# Fitting an antibody to a mixed surface on MinC

How do you cover greasy side chains without stranding the charges and backbone groups beside them? That is the problem at this site on the bacterial septum site-determining protein MinC, where strands carrying hydrophobic and charged residues border largely polar loops. The structures here are predicted, and every binding outcome is computed from them rather than measured.

The target: MENNEKLQSLIKIIKQKRSYNNIDNNICYAKSIIINYHIRSGQQIYAKYSDLIVVNNVSNGAELIADGNIHIYGYMRGKALSGANGDKNCQIFCSKLYAELISIAGEYLVKDEIDKQFIGQASRIFLKRNLITIKQLS

The starting antibody Fv: VH: EVQLVQSGAEVKKPGSSVKVSCKASGGFFRLLSISWVRQAPGQGLEWMGVIIILFGTINYAQKFQGRVTITADESTSTAYMELSSLRSEDTAVYYCARGYLFSQGLTYWGQGTLVTVSS VL: NFMLTQPHSVSESPGKTVTISCTRSSGSIRLNYVQWYQQRPGSAPTTVIYENSKRPSGVPDRFSGSIDSSSNSASLTISGLKTEDEADYYCQSFDKDLLVRVFGGGTKLTVL

Folding the sequences together gives this model.
């Protein structure tokens, strides 16, 4: 079926012009990239120089990558990698945490390492002393 | 516990090829970028190219374009660099070095592999 | 492409401060991050500064990095110099649009 092939492996890399201000020792981020559709298995989204905001669900086997922060307003079942350029200040936010992998600037947890108390919860994920830390969003 | 372990020293004749391996342990291989850097005797560091494992993105330094091939095997967590049409000037220690995805720095380095090109 | 120029050698006494420069030949030094690597004889390089001024875990705070847009250069500064700081030092910069990494020629630091 042609529809199956169209749903497979579409990799979308979104590039934005990097904004350069005369700010010492910093690379500025572009405006957030907002995606309003369900991100499905086999899809990769890379938000270069920006935050990535997904207003929908993210399936197992989908990969979200951003140089900045990642927000998932929905079920996060796939992989989320913020701070892909090495920015340790980046964070990940999701409405329902079921991720296969969460990563910030090289630090990561796989599904089996995520404390069960956070599974299915609205979560804020960040680095504290270079360790992935998860806090429940109220 | 992060380690990059490279294959052993090699002696090659001019005109041949060499393939150096770099096995990564500690961490998640798909999150790595692997760069190759060489250092001729008494000389400085020279960047050869990079592979970003997650995307399969490869980029070569212009000087080596056409002679260098960088690959990776996820099943063995091993990156490879092959340099063809070797000359005596290619005698050097070849390092692999890792970074995180698109980060610009190299955080850990392999032990180096001496490649000697002589007739 | 661009080049990074470093002095061939610098020397200074223990306890003093040394600065190693790294000048970019074309394009702005501010466009991409600068890294600094230390290499002792017979050893692989190790990172002492990344992203212009940040230190990896385990690197003493007497190592610092900076950028100067007016001279289009980066600097590695080592204060409280110790004999174990004797090594070769390389700067490295990047062009993210071209995916090109460039090393400086290296600076031999001698501690007398």
């Amino acid at each position: 079926m042609e529809n199956n092939e169209k749903l497979q492996s579409l990799i979308k890399i979104i590039k934005q012009k990097r904004s350069y201000n005369n700010i010492d020792n910093n690379i500025c981020y572009a405006k957030s990239i907002i995606i309003n559709y369900h991100i499905r298995s086999g899809q990769q989204i890379y938000a270069k120089y920006s935050d990535l905001i997904v207003v929908n669900n993210v399936s197992n086997g989908a990969e979200l990558i951003a140089d900045g922060n990642i927000h998932i307003y929905g079920y996060m079942r796939g992989k989320a990698l913020s701070g892909a350029n090495g920015d340790k200040n980046c964070q990940i936010f999701c409405s329902k945490l079921y991720a296969e992998l969460i990563s910030i600037a090289g630090e990561y947890l796989v599904k089996d390492e995520i404390d069960k108390q956070f599974i299915g919860q609205a979560s804020r994920i960040f680095l504290k002393r270079n360790l992935i830390t998860i806090k429940q969003l109220s | 516990e992060v380690q990059l372990v490279q294959s052993g020293a090699e002696v090659k004749k001019p005109g041949s090829s060499v393939k150096v391996s770099c096995k990564a342990s500690g961490g998640f291989f798909r999150l790595l970028s692997i760069s190759w850097v060489r250092q001729a005797p008494g000389q400085g560091l020279e960047w050869m190219g990079v592979i970003i494992i997650l995307f399969g993105t490869i980029n070569y330094a212009q000087k080596f374009q056409g002679r260098v091939t960088i690959t990776a095997d996820e099943s063995t967590s091993t990156a490879y660099m092959e340099l063809s049409s070797l000359r005596s000037e290619d005698t050097a220690v070849y390092y692999c070095a890792r970074g995180y995805l698109f980060s610009q720095g190299l955080t850990y380095w392999g032990q180096g592999t001496l490649v000697t090109v002589s007739s | 492409n661009f080049m990074l120029t470093q002095p061939h050698s610098v020397s200074e006494s223990p306890g003093k401060t040394v600065t190693i420069s790294c000048t970019r030949s074309s394009g702005s030094i501010r466009l991409n991050y600068v890294q600094w690597y230390q290499q002792r004889p017979g050893s692989a390089p190790t990172t002492v500064i990344y992203e212009n001024s940040k230190r990896p875990s385990g690197v003493p705070d007497r190592f610092s990095g900076s950028i100067d847009s007016s001279s289009n250069s980066a600097s590695l500064t080592i204060s409280g110099l110790k004999t174990e700081d004797e090594a070769d030092y390389y700067c490295q910069s990047f062009d993210k649009d071209l995916l090109v990494r460039v090393f400086g020629g290296g600076t031999k630091l001698t501690v007398l």

Numbering runs sequentially along each chain. Antibody residues are marked HC (heavy chain) or LC (light chain), and unmarked numbered residues belong to MinC. Each mutant is built from the best design so far, the reference, and compared with it.

## The HC CDR3 loop and its neighbours

The binder with isoleucine in place of HC Phe102 is predicted to underperform the reference. The phenylalanine rests against Tyr46 while its backbone hydrogen-bonds to that of Ala84. The mutant cannot be placed reliably, but a flat ring may suit Tyr46 better than a branched chain does.

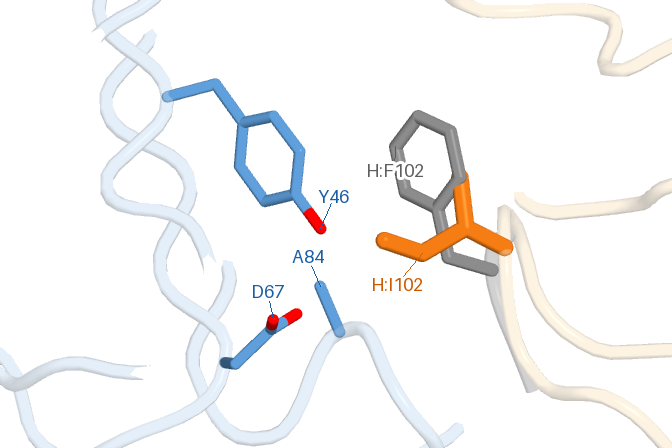
Isoleucine (orange) in place of HC Phe102 (gray), overlaid on the reference pose, with MinC's Tyr46, Asp67 and Ala84 in blue. Dashes in these pictures mark polar contacts in a single prediction; the text follows the consensus of the predictions, so the two can differ.

With arginine in place of HC Tyr100, the modelled hold on MinC is far looser than the reference's. The tyrosine lies against Ala84, Ala105 and Gly106 and hydrogen-bonds to Ser103. The mutant's pose is uncertain, though these small, neutral residues probably offer a positive charge little compensation for lost water.

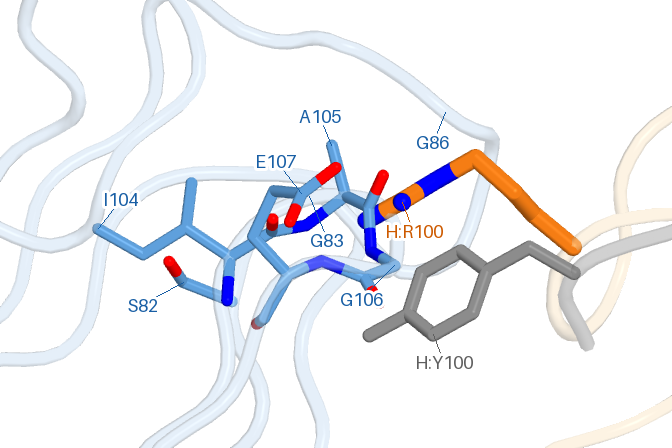
Arginine in place of HC Tyr100, overlaid on the reference pose near Ser82, Ala105 and Gly106.

With methionine in place of HC Leu31, tryptophan in place of HC Leu101 and tyrosine in place of LC Lys96, predicted association seems to deteriorate sharply. In the reference, HC Leu31 meets Leu81 and Tyr108, HC Leu101 meets Ala84, and LC Lys96 grazes Arg18, Lys48 and Tyr49. No dependable pose emerges, and the blame cannot be divided. The starting design remains the reference.

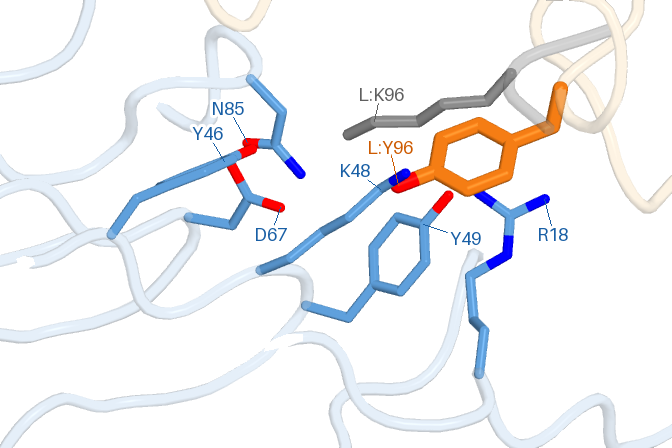
Tyrosine in place of LC Lys96, overlaid on the reference pose near Arg18, Lys48 and Tyr49.

## HC CDR2 and the LC edge

The binder with threonine in place of HC Phe55 is predicted to outbind the reference by a wide margin. The ring covers Gln44, Tyr46 and Ile65, whereas threonine keeps only Gln44. Meanwhile HC Leu54 reaches Leu81 and HC Tyr100 reaches Gly86, so in this background the smaller residue may let the loops settle. This mutant becomes the reference.

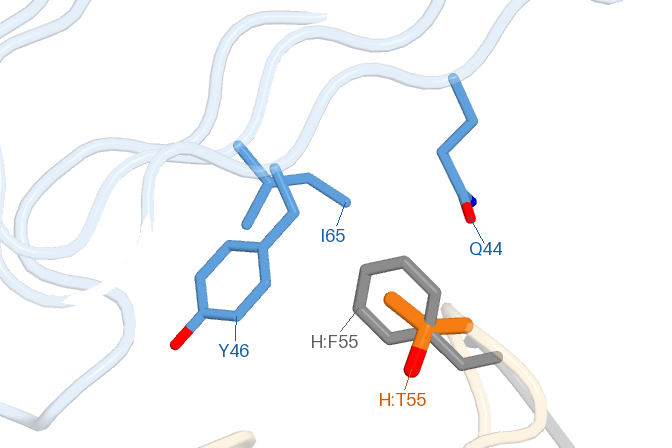
Threonine in place of HC Phe55, with Gln44, Tyr46 and Ile65.

Judged against that reference, the mutant with serine in place of HC Thr55 and phenylalanine in place of LC Arg30 has a far looser computed hold. Serine, lacking threonine's methyl group, only brushes Gln44. The arginine skims Asn22 and Asn26, and its replacement skims Asn25 and Asn26. Lost packing or a greasy ring among polar amides could be responsible.

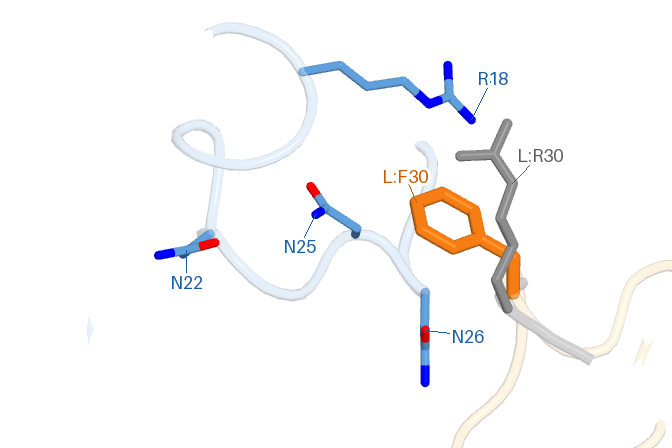
Phenylalanine in place of LC Arg30, with Asn22, Asn25 and Asn26.

With isoleucine in place of HC Leu54 and arginine in place of LC Lys96, modelled association seems to improve. Isoleucine keeps the backbone hydrogen bond to Gln44 and the contacts with Ile65 and Leu81, and adds Glu63. Arginine stays against Tyr49, trading a backbone hydrogen bond to Lys48 for a hydrogen bond to Tyr49. Either mutation could supply the gain, and both carry forward.

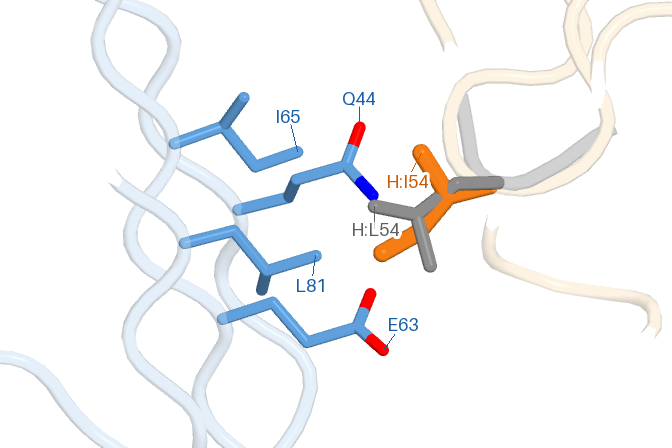
Isoleucine in place of HC Leu54, with Gln44, Glu63, Ile65 and Leu81.

## Around Asn85 and Glu63

The binder with alanine in place of HC Ser103 is expected to roughly match the reference. Serine sits at the fringe of Ala84, Asn85 and Gly86, while alanine nestles against Asn85. That contact apparently adds little, and serine stays.

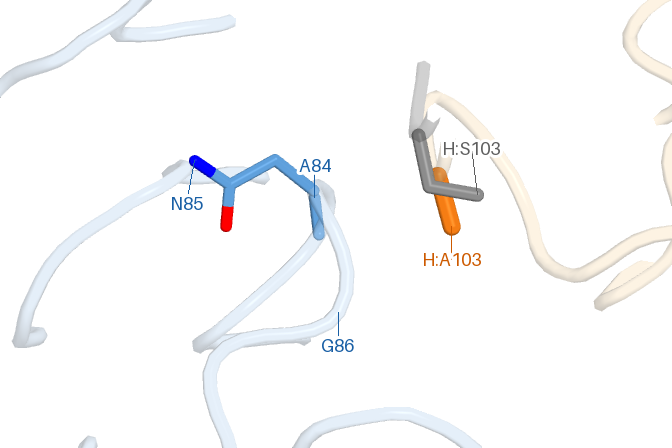
Alanine in place of HC Ser103, with Ala84, Asn85 and Gly86.

With tyrosine in place of HC Ile54, the predicted hold is neither firmer nor looser. Tyrosine still covers Glu63, Ile65 and Leu81, but hydrogen-bonds to Glu63 instead of Gln44. Elsewhere, HC Tyr100 gains Gly86, HC Leu31 loses Leu81 and LC Arg96 loses its bond to Tyr49. The changes may cancel out, and isoleucine stays.

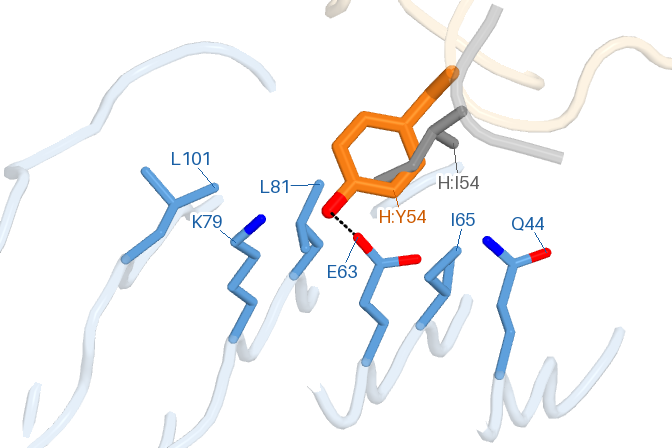
Tyrosine in place of HC Ile54, with Gln44, Glu63, Ile65 and Leu81.

With histidine in place of HC Arg30, computed association seems to deteriorate badly. Arginine forms a salt bridge with Glu63. Histidine, shorter and mostly neutral, is probably a poor substitute, although there is no trustworthy mutant pose to confirm this.

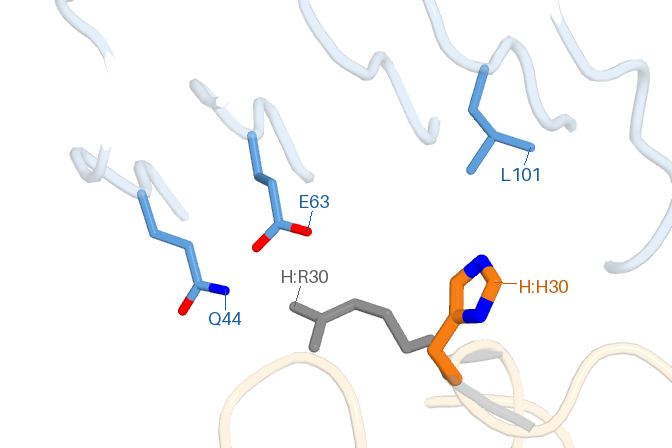
Histidine in place of HC Arg30, overlaid on the reference pose near Gln44, Glu63 and MinC's Leu101.

## HC CDR1 and CDR2 across the strands

The binder with isoleucine in place of HC Phe28 is predicted to outbind the reference. Both side chains lean on Tyr108, so the local contacts do not explain the gain. Further away, LC Arg30 gains a salt bridge with Asp24 and LC Asp97 a hydrogen bond to Tyr49, while other hydrogen bonds disappear. The isoleucine carries forward.

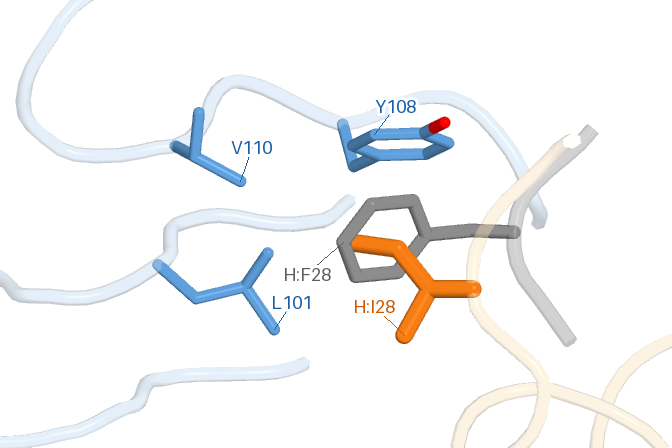
Isoleucine in place of HC Phe28, with MinC's Leu101, Tyr108 and Val110.

Judged against this reference, the mutant with phenylalanine in place of HC Thr55 has about the same modelled hold. Threonine by now only grazes Gln44 and Ile65, whereas the ring presses on both, along with Ile11 and Tyr46. However, HC Leu101 loses Leu81. Threonine stays, but its earlier advantage appears to depend on the surrounding sequence.

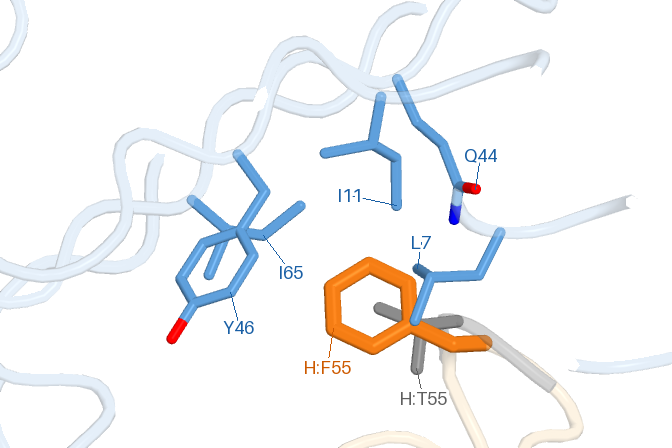
Phenylalanine in place of HC Thr55, with Ile11, Gln44, Tyr46 and Ile65.

With leucine in place of HC Thr57, predicted association seems to deteriorate. Neither residue touches MinC consistently, so the contacts leave this unexplained. An effect on the loop's own shape is one possibility.

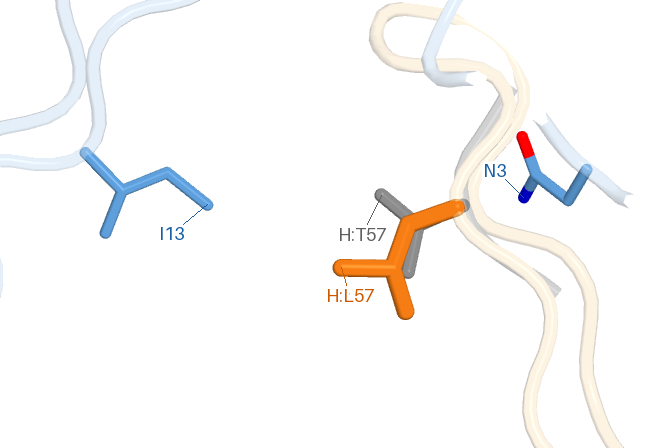
Leucine in place of HC Thr57, with Asn3 and Ile13.

The binder with isoleucine in place of HC Leu31, phenylalanine in place of HC Thr55 and lysine in place of HC Gly105 is computed to outbind the reference. Isoleucine keeps Leu81 but gives up Tyr108, and phenylalanine turns threonine's glancing contacts into packing across Gln44, Tyr46 and Ile65. Lysine, like the glycine, has no regular partner on MinC. Hydrogen bonds also appear from HC Tyr100 to the Ser82 backbone and from LC Arg96 to Tyr46. No single mutation can claim the credit, and all three carry forward.

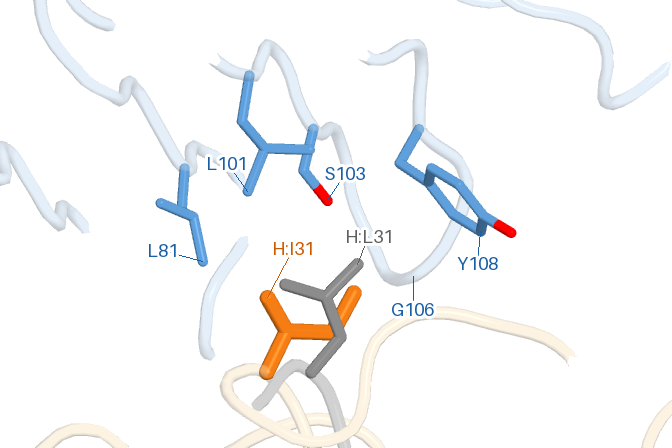
Isoleucine in place of HC Leu31, with Leu81, Gly106 and Tyr108.

With valine in place of HC Ile28, tyrosine in place of HC Phe55 and serine in place of HC Thr57, the predicted hold is far looser. Valine still meets Tyr108 and serine just reaches Leu7, but the pose shifts, and the tyrosine lies against Ile11 and Ile13 instead of Gln44, Tyr46 and Ile65. The added hydroxyl may fit the old site poorly, though the other mutations could contribute. None is kept.

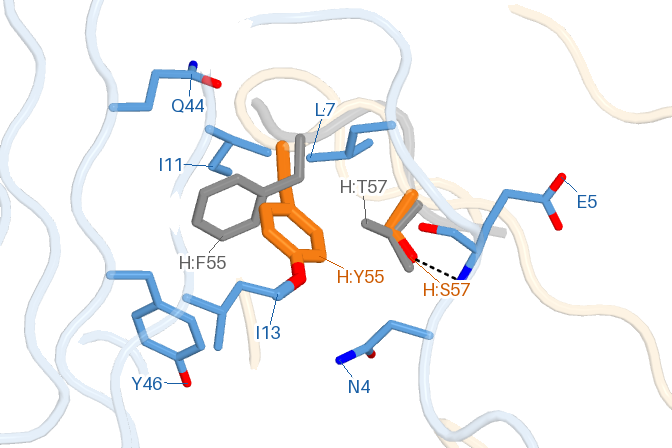
Tyrosine in place of HC Phe55 and serine in place of HC Thr57, with Leu7, Ile11, Ile13, Gln44 and Tyr46.

## The whole interface

The best design of the series carries HC Ile28, HC Ile31, HC Ile54, HC Lys105 and LC Arg96, with HC Phe55 as at the start. Its interface is confidently modelled, and its predicted binding is far better than the starting design's.

Its sequence: VH: EVQLVQSGAEVKKPGSSVKVSCKASGGIFRILSISWVRQAPGQGLEWMGVIIIIFGTINYAQKFQGRVTITADESTSTAYMELSSLRSEDTAVYYCARGYLFSQKLTYWGQGTLVTVSS VL: NFMLTQPHSVSESPGKTVTISCTRSSGSIRLNYVQWYQQRPGSAPTTVIYENSKRPSGVPDRFSGSIDSSSNSASLTISGLKTEDEADYYCQSFDRDLLVRVFGGGTKLTVL

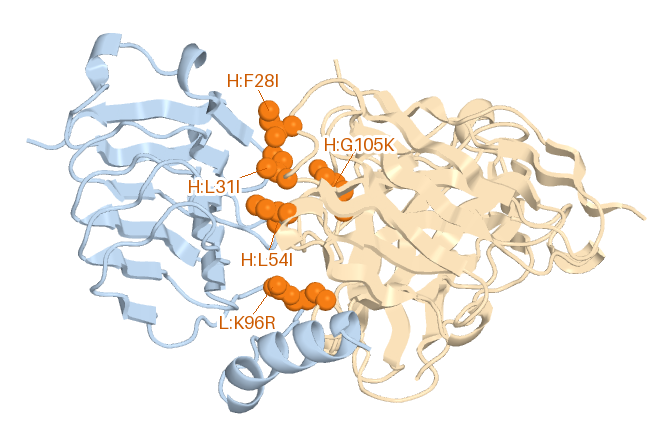
The final complex, with MinC in pale blue, the antibody in pale orange and side chains that differ from the start as orange spheres.

The predictions favor aromatic residues in HC CDR3: HC Tyr100 over Ala84, Ala105 and Gly106, hydrogen-bonded to Ser82 and Ser103, and HC Phe102 against Tyr46. They also favor a long, positive side chain at HC 30 to pair with Glu63.

Across the strands, they favor hydrophobic cover, with HC Ile28 on Tyr108, HC Ile31 on Leu81, and isoleucine or tyrosine at HC 54 over Ile65 and Leu81. HC 55 accepts threonine or phenylalanine, depending on context. At the polar edge, the final model pairs LC Arg96 with Asp67 and LC Asp97 with Lys48, though neither is tested alone.

The predictions argue against arginine at HC 100, isoleucine at HC 102, histidine at HC 30 and leucine at HC 57. Serine and tyrosine at HC 55 also deserve caution, although each fares poorly in the company of other mutations and may not be the cause.